The target is a pyridoxamine 5'-phosphate oxidase N-terminal domain-containing protein from Actinomycetes.

Target sequence: MSFDLHPEARALIESRPPAHLVTTRPNGRPHVALIWLDVTDAGQIQFGTPRWRVKAKNLRHDPRCTLSIQDTVKGENGLIRHLLIEGVATIDDHPEHGDRFMDALYFKYTGTHGFALDEKNPHCLITVDITRVTGHGPWHTGRTTSYGTPI

Starting nanobody, numbered sequentially along the chain: QLQLVESGGGLVQPGGSLRLSCEASGSIRIFQINAWYRQAPGKQRELVAWISSDGETDYADSVKGRFTISRDNAKNTVYLQMNSLRPEDTAIYYCAAFISTDDFKIEHWGKGTPVTVSS

This is the structural model for those sequences.
């Protein structure tokens, strides 16, 4: 699926920030993981992780997730900008796809190849189809609550 | 490969000052920690100073009050200002950059710049 992601939201992701990924455990408690991510031309979010990791297991159980990315650019009044993305994940367990993706992503973040591949712990490729974009920044039209939280 | 290149080392008299620079071949703002280490002949490499992505700093006790770490994200450069230098500060100084995610940890190291403090 495609999503028309705001150009400045795309630019933030392409600035290679850390992102917090929130998934739901089977018992309903949230799990938060610091990840690296990319965005496709179609506006899908992608990341990779070893298939046995908690974040992957959670998404197999409940594919709904949230990403939080803090921006380094402050708004006009000095408030910190942030990008919140809600979406639904699809997991591709083909090891060539996950490991190749991680090598490319590692290069985009660090400028160097050499991501340590482990055939016993291959990565899955996780693609998030965006359902909602919020947060304080140009990717949202403004404040909708008494505390400035957009809807 | 991301490269870190130190410069600014050399020979200096006790009580003198040097400013070390560490220039990166790519963006440094992604790293959670930028640091300076040093290694004197026959000794283990030791942490000298570090700076976090949010600007927090800390120093080895032996250099507190004399050394200052800073970074300039626009220039992709980390600095170590070394004042009131002592012979005990003689070492090869290395810059390093560290980051981790939930799944992995990354370390990058420079090749080092020598600093000699002697009369």
């Amino acid at each position: 699926m495609s999503f028309d992601l705001h150009p400045e939201a795309r630019a933030l992701i392409e600035s290679r920030p850390p992102a917090h990924l929130v998934t739901t455990r089977p018992n309903g408690r949230p799990h938060v993981a610091l990840i690296w991510l990319d965005v496709t031309d179609a506006g899908q979010i992608q990341f990779g992780t070893p298939r046995w990791r908690v974040k992957a297991k959670n998404l197999r159980h409940d594919p709904r997730c949230t990403l939080s990315i803090q921006d380094t650019v402050k708004g006009e009044n000095g408030l910190i900008r942030h990008l919140l993305i809600e979406g639904v994940a699809t997991i591709d367990d083909h090891p060539e796809h996950g490991d190749r993706f991680m090598d490319a992503l590692y290069f985009k973040y660090t400028g160097t190849h050499g991501f340590a591949l482990d055939e016993k712990n291959p990565h899955c490729l996780i693609t998030v189809d965006i359902t909602r974009v919020t947060g304080h920044g140009p990717w949202h039209t403004g404040r909708t609550t008494s505390y400035g939280t957009p809807i | 490969q991301l490269q870190l290149v130190e410069s600014g080392g050399g020979l200096v008299q006790p009580g003198g000052s040097l400013r070390l620079s560490c220039e990166a071949s790519g963006s440094i703002r992604i790293f959670q920690i930028n640091a300076w280490y040093r290694q004197a002949p026959g000794k283990q490499r030791e942490l000298v100073a570090w700076i976090s992505s949010d600007g927090e700093t800390d120093y080895a006790d032996s250099v507190k009050g004399r050394f200052t770490i800073s970074r300039d994200n626009a220039k992709n450069t980390v600095y170590l200002q070394m004042n009131s230098l002592r012979p005990e500060d003689t070492a090869i100084y290395y810059c390093a950059a560290f980051i981790s995610t939930d799944d992995f940890k990354i370390e990058h190291w420079g090749k080092g710049t020598p600093v000699t403090v002697s009369s």

All structures and outcomes here are computed predictions, not measurements.

## Candidate 1: positions 99, 103 and 108

The first entry, p.Ile99Val/p.Asp103Tyr/p.His108Arg, is a large predicted regression from the starting design. In the binder's CDR3 loop, Ile99 rests on target Trp36, His108 grazes the surface, and Asp103 forms salt bridges with target Arg53 and Lys55. The candidate has no reliable placement on the target. Losing the negative charge may contribute, though the edits cannot be separated.

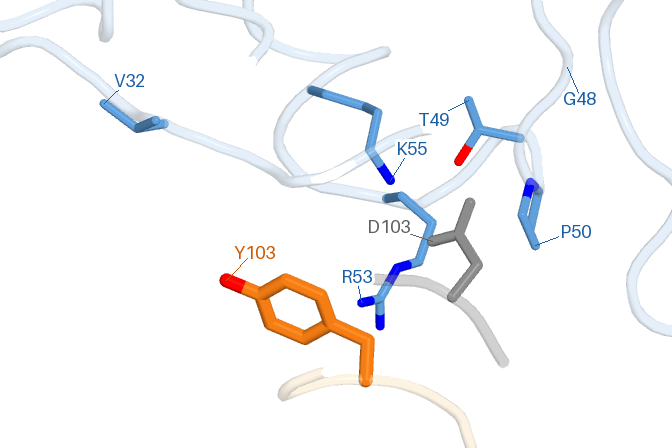
The edit p.Asp103Tyr, overlaid on the earlier pose, shows the old side chain in gray, the new in orange, and target residues including Arg53 and Lys55 in blue. Each close-up shows one of several predicted models, with close polar atoms joined by dashes; the discussion ignores those that don't recur across predictions.

## Candidate 2: positions 99, 101 and 108

When p.Ile99Leu/p.Thr101Leu/p.His108Asp is introduced, the modelled complex is far weaker. Binder Ile99 and Thr101 both originally lie against target Trp36, and afterwards no dependable arrangement emerges. Leucine branches farther from the backbone than either and may fit that ring poorly, although the added charge could also matter.

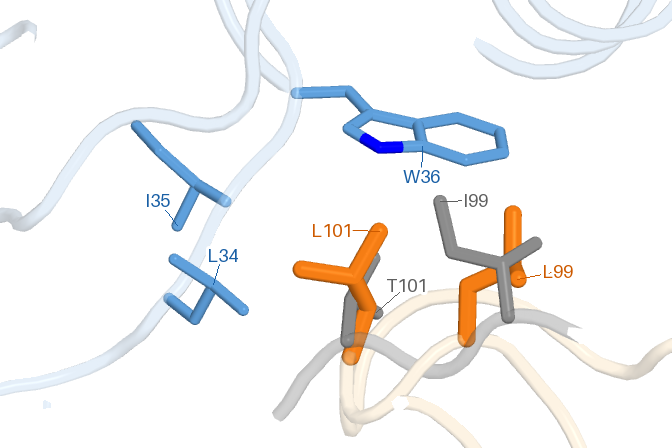
The edits p.Thr101Leu/p.Ile99Leu appear with target Leu34, Ile35 and Trp36.

## Candidate 3: positions 27, 34 and 54

Consider p.Ser27Arg/p.Asn34Thr/p.Asp54Ser, which improves predicted binding. In CDR1, Ser27 has no lasting contact, whereas Arg27 hydrogen-bonds to the backbone of target Lys108 and Tyr109, lies against Tyr109 and Thr110, and pairs its own backbone with that of Thr110. Arginine plausibly suits this helix end, where carbonyl oxygens tend to be exposed.

Binder positions 34 and 54 make no consistent contact before or after, but their contribution cannot be excluded. All three edits enter the working design.

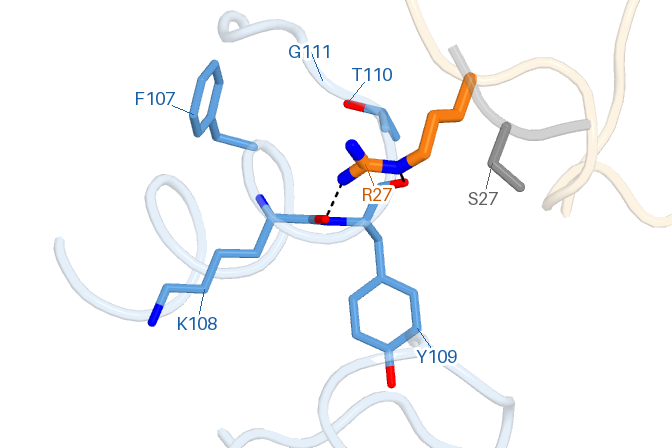
The edit p.Ser27Arg appears beside target residues Phe107 through Gly111.

## Candidate 4: position 27

On evaluation, p.Arg27Met is predicted to bind more weakly than the working design. Methionine only brushes target Lys108, Tyr109 and Thr110, and the hydrogen bonds disappear. It is long and flexible but lacks arginine's charge and donor groups, which suggests that reach alone is insufficient. Arg27 stays.

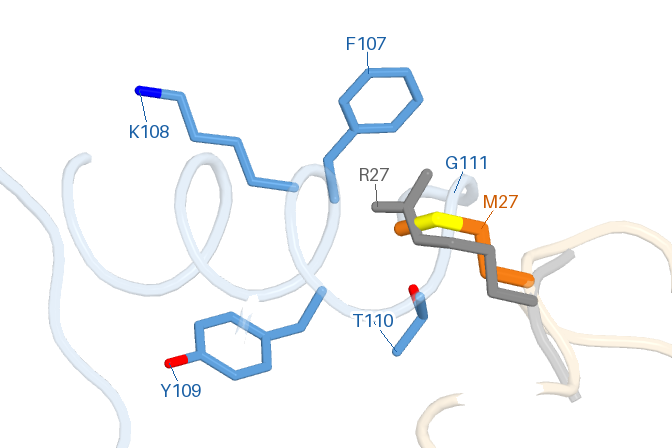
The edit p.Arg27Met is shown near target Lys108, Tyr109 and Thr110.

## Candidate 5: position 100

The entry p.Ser100Val marks a steep computed decline from the working design. Both side chains merely skim target Leu34. Elsewhere, binder Arg27 loses its hydrogen bond to target Tyr109, and CDR3 trades contacts with target Leu34 and Leu105 for others with Pro50 and Lys55. These modest shifts do not explain so large a loss.

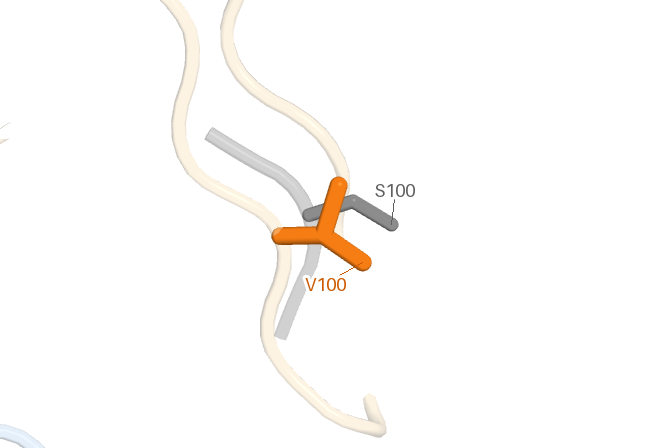
The edit p.Ser100Val is shown with no target residue near enough to draw.

## Candidate 6: positions 26, 27 and 103

With p.Gly26Glu/p.Arg27Leu/p.Asp103Ile introduced, the predicted complex is much weaker, and its geometry is uncertain. Binder Gly26 previously sits at the fringe, near target Thr110 and Thr112. Leucine cannot replace Arg27's side-chain hydrogen bonds, nor isoleucine Asp103's salt bridges, so the binder probably loses polar attachments in two loops at once.

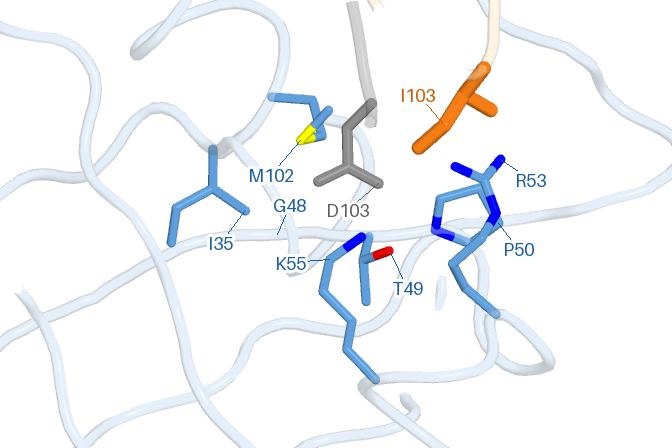
The edit p.Asp103Ile is overlaid on the earlier pose near target Thr49, Arg53 and Lys55.

## Candidate 7: positions 30, 101 and 104

Take p.Ile30Phe/p.Thr101Phe/p.Phe104Tyr, which sharply worsens modelled binding. All three original residues touch target Trp36, and binder Phe104 also nestles among target Met102, Leu105, Tyr106 and Phe115. The candidate cannot be placed with confidence. Extra rings may crowd this patch, or the new hydroxyl may be costly to bury.

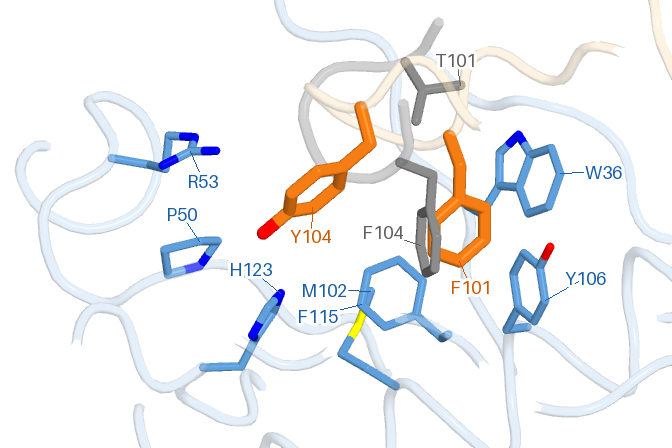
The edits p.Phe104Tyr/p.Thr101Phe appear with target Trp36, Met102, Tyr106 and Phe115.

## Candidate 8: position 106

Evaluating p.Ile106Tyr gives weaker predicted binding than the working design. The binder's isoleucine touches target Trp36 and Tyr106. Its replacement keeps the latter contact but exchanges Trp36 for target Phe115, while binder Leu2 loses touch with target Thr112. An aliphatic side chain that stays against the tryptophan seems preferable.

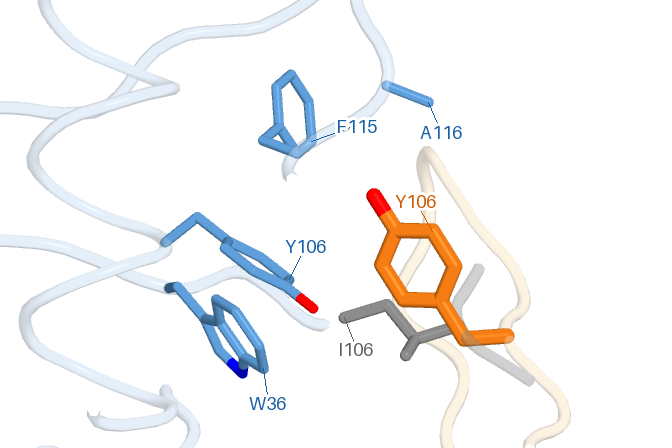
The binder edit p.Ile106Tyr is shown with target Trp36, Tyr106 and Phe115.

## Candidate 9: position 103

The entry p.Asp103Tyr, now on its own, is a major predicted setback. Binder Asp103 hydrogen-bonds to target Thr49 and pairs with the positive charges of Arg53 and Lys55. With a bulky, neutral tyrosine there, no convincing complex forms. This edit alone could account for the outcome of candidate 1.

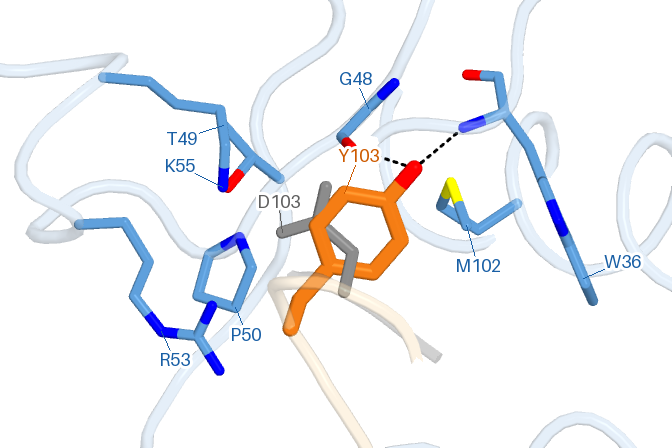
The edit p.Asp103Tyr appears among target Thr49, Pro50, Arg53 and Lys55.

## Candidate 10: positions 32, 101 and 104

Once p.Gln32Met/p.Thr101Ala/p.Phe104Arg is introduced, the computed complex is far weaker and has no trustworthy orientation. Beforehand, binder Gln32 hardly reaches target Leu34, while Thr101 leans on target Leu34 and Trp36. Alanine offers less surface, and arginine brings charge to Phe104's hydrophobic surroundings; either could contribute.

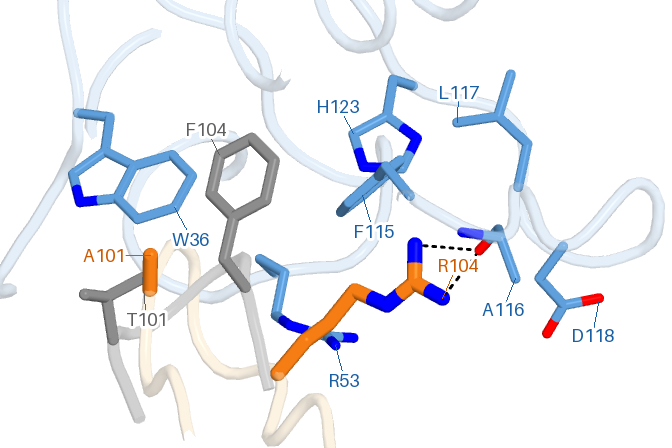
The edits p.Phe104Arg/p.Thr101Ala are drawn with target Trp36, Arg53 and Phe115.

## Candidate 11: positions 30, 100 and 106

Consider p.Ile30Tyr/p.Ser100Val/p.Ile106Leu, which strengthens predicted binding. Binder Ile30 touches target Trp36 and Thr110, whereas Tyr30 lies against target Ser15, Arg16 and Tyr109, a more polar patch that may suit a hydroxyl-bearing ring. Binder Leu106 preserves the contacts with target Trp36 and Tyr106, and Val100 remains marginal.

The binder's Gln1 and Leu2 gain hydrogen bonds to target Gly114 and Tyr106 respectively, although Arg27 loses its bond to target Tyr109. No single edit can take the credit. All three join the working design, including the valine that is unfavorable alone, so an edit's effect may be offset or altered by its companions.

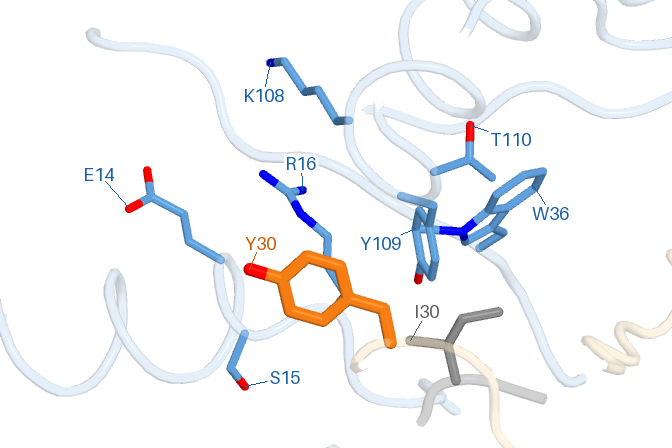
The edit p.Ile30Tyr is shown with target Ser15, Arg16, Trp36 and Tyr109.

## Candidate 12: position 27

Evaluated against the working design, p.Arg27Tyr is expected to bind far more weakly. Binder Arg27 now hydrogen-bonds to the backbone of target Phe107, Lys108 and Thr110; with tyrosine, the binder's position is unresolved. A rigid, neutral ring presumably cannot engage the helix end as arginine does.

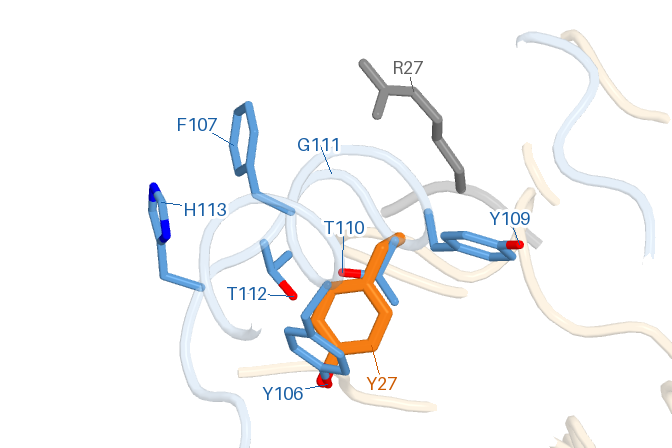
The edit p.Arg27Tyr is overlaid on the earlier pose beside target Phe107, Tyr109 and Thr110.

## Candidate 13: positions 32, 103 and 104

The entry p.Gln32Trp/p.Asp103Glu/p.Phe104Trp is a severe predicted regression, with no reliable binding geometry. Binder Gln32 is peripheral, but Asp103 engages target Thr49, Arg53 and Lys55, and Phe104 meets target Trp36, Met102 and Phe115. The latter two edits preserve charge and aromatic character, yet all three add bulk, so size may matter too.

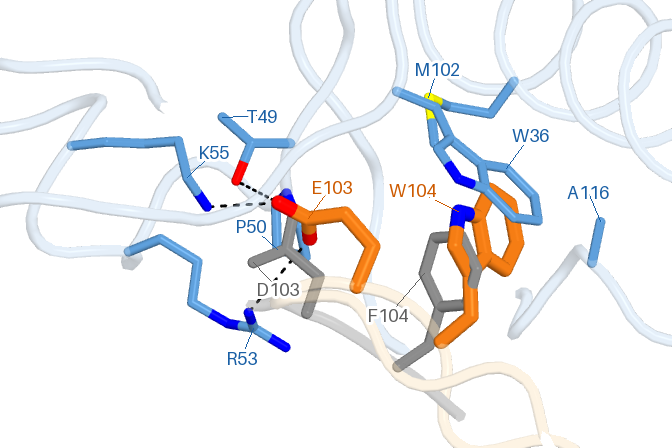
The edits p.Asp103Glu/p.Phe104Trp appear with target Trp36, Arg53, Lys55 and Met102.

## Candidate 14: position 58

When p.Asp58Asn is introduced, the modelled complex is tighter. The edit removes a negative charge from the binder's CDR2 with little change in shape. Neither residue touches the target consistently, so the contacts do not explain the gain. Asn58 joins the working design.

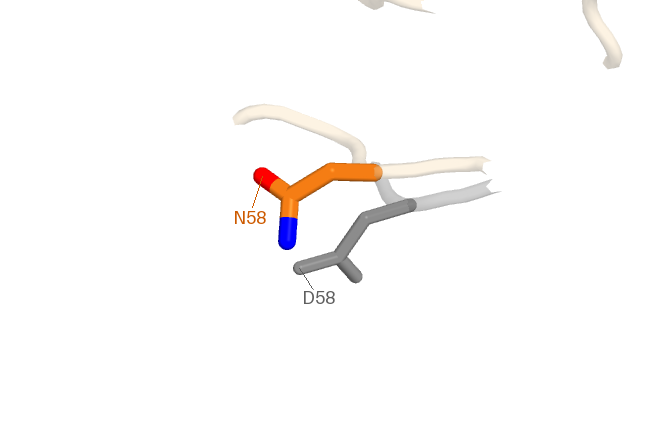
The edit p.Asp58Asn appears without any target residue in drawing range.

## Candidate 15: positions 27, 32 and 102

Take p.Arg27Gln/p.Gln32Arg/p.Asp102Tyr, which greatly reduces predicted binding. Binder Asp102 forms salt bridges with target Arg53 and Lys55 and a backbone hydrogen bond with target Leu34. The candidate finds no credible placement. Losing that acid is a plausible cause, but so is shortening and neutralizing Arg27, and the new charge at peripheral position 32 may contribute.

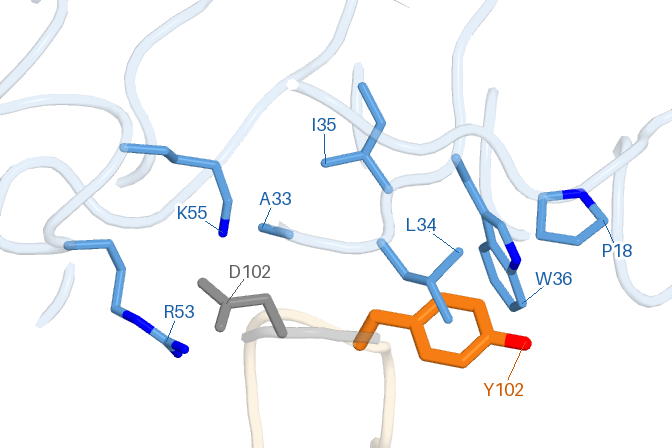
The edit p.Asp102Tyr is shown near target Ala33, Leu34, Arg53 and Lys55.

## Candidate 16: positions 26, 27 and 103

On evaluation, p.Gly26His/p.Arg27Gln/p.Asp103Gln is predicted to bind much more weakly than the working design, and no firm arrangement emerges. Histidine adds bulk at the interface's edge. Glutamine can form hydrogen bonds, but supplies neither Arg27's charge at the target helix nor Asp103's beside target Arg53 and Lys55, so polarity alone may be inadequate.

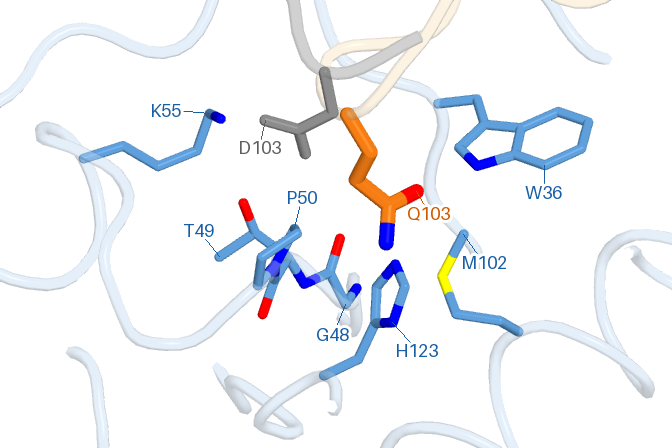
The edit p.Asp103Gln is overlaid on the earlier pose near target Thr49, Pro50 and Lys55.

## The resulting design

Candidate 14 is the best overall, with far better predicted binding than the start. It carries p.Ser27Arg/p.Ile30Tyr/p.Asn34Thr/p.Asp54Ser/p.Asp58Asn/p.Ser100Val/p.Ile106Leu.

Final sequence: QLQLVESGGGLVQPGGSLRLSCEASGRIRYFQITAWYRQAPGKQRELVAWISSSGETNYADSVKGRFTISRDNAKNTVYLQMNSLRPEDTAIYYCAAFIVTDDFKLEHWGKGTPVTVSS

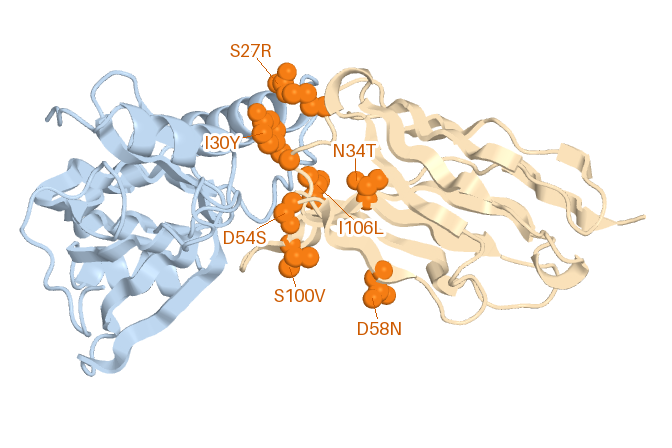
The final complex shows the target in pale blue and the binder in pale orange, with side chains that differ from the start as orange spheres.

The predictions favor a binder that engages three parts of this target. Opposite target Arg53 and Lys55, they favor short acids at binder positions 102 and 103, with the most direct evidence for Asp103. On the hydrophobic patch around target Trp36, they favor binder Phe104 with compact neighbors: Ile99, Thr101 and leucine or isoleucine at 106. At the target helix ending in Thr110, they favor binder Arg27 as a donor to backbone oxygens, with Tyr30 alongside, though the tyrosine is supported only in combination. Away from these contacts, they prefer asparagine to aspartate at binder position 58.

The changes to avoid, on these predictions, are replacing the binder's Arg27 or Asp103, putting tyrosine at 106, and introducing Val100 alone. Every combination that alters Thr101, Asp102 or Phe104 also fares far worse, so the predictions favor preserving both the charge and the size of the side chains in this stretch of CDR3.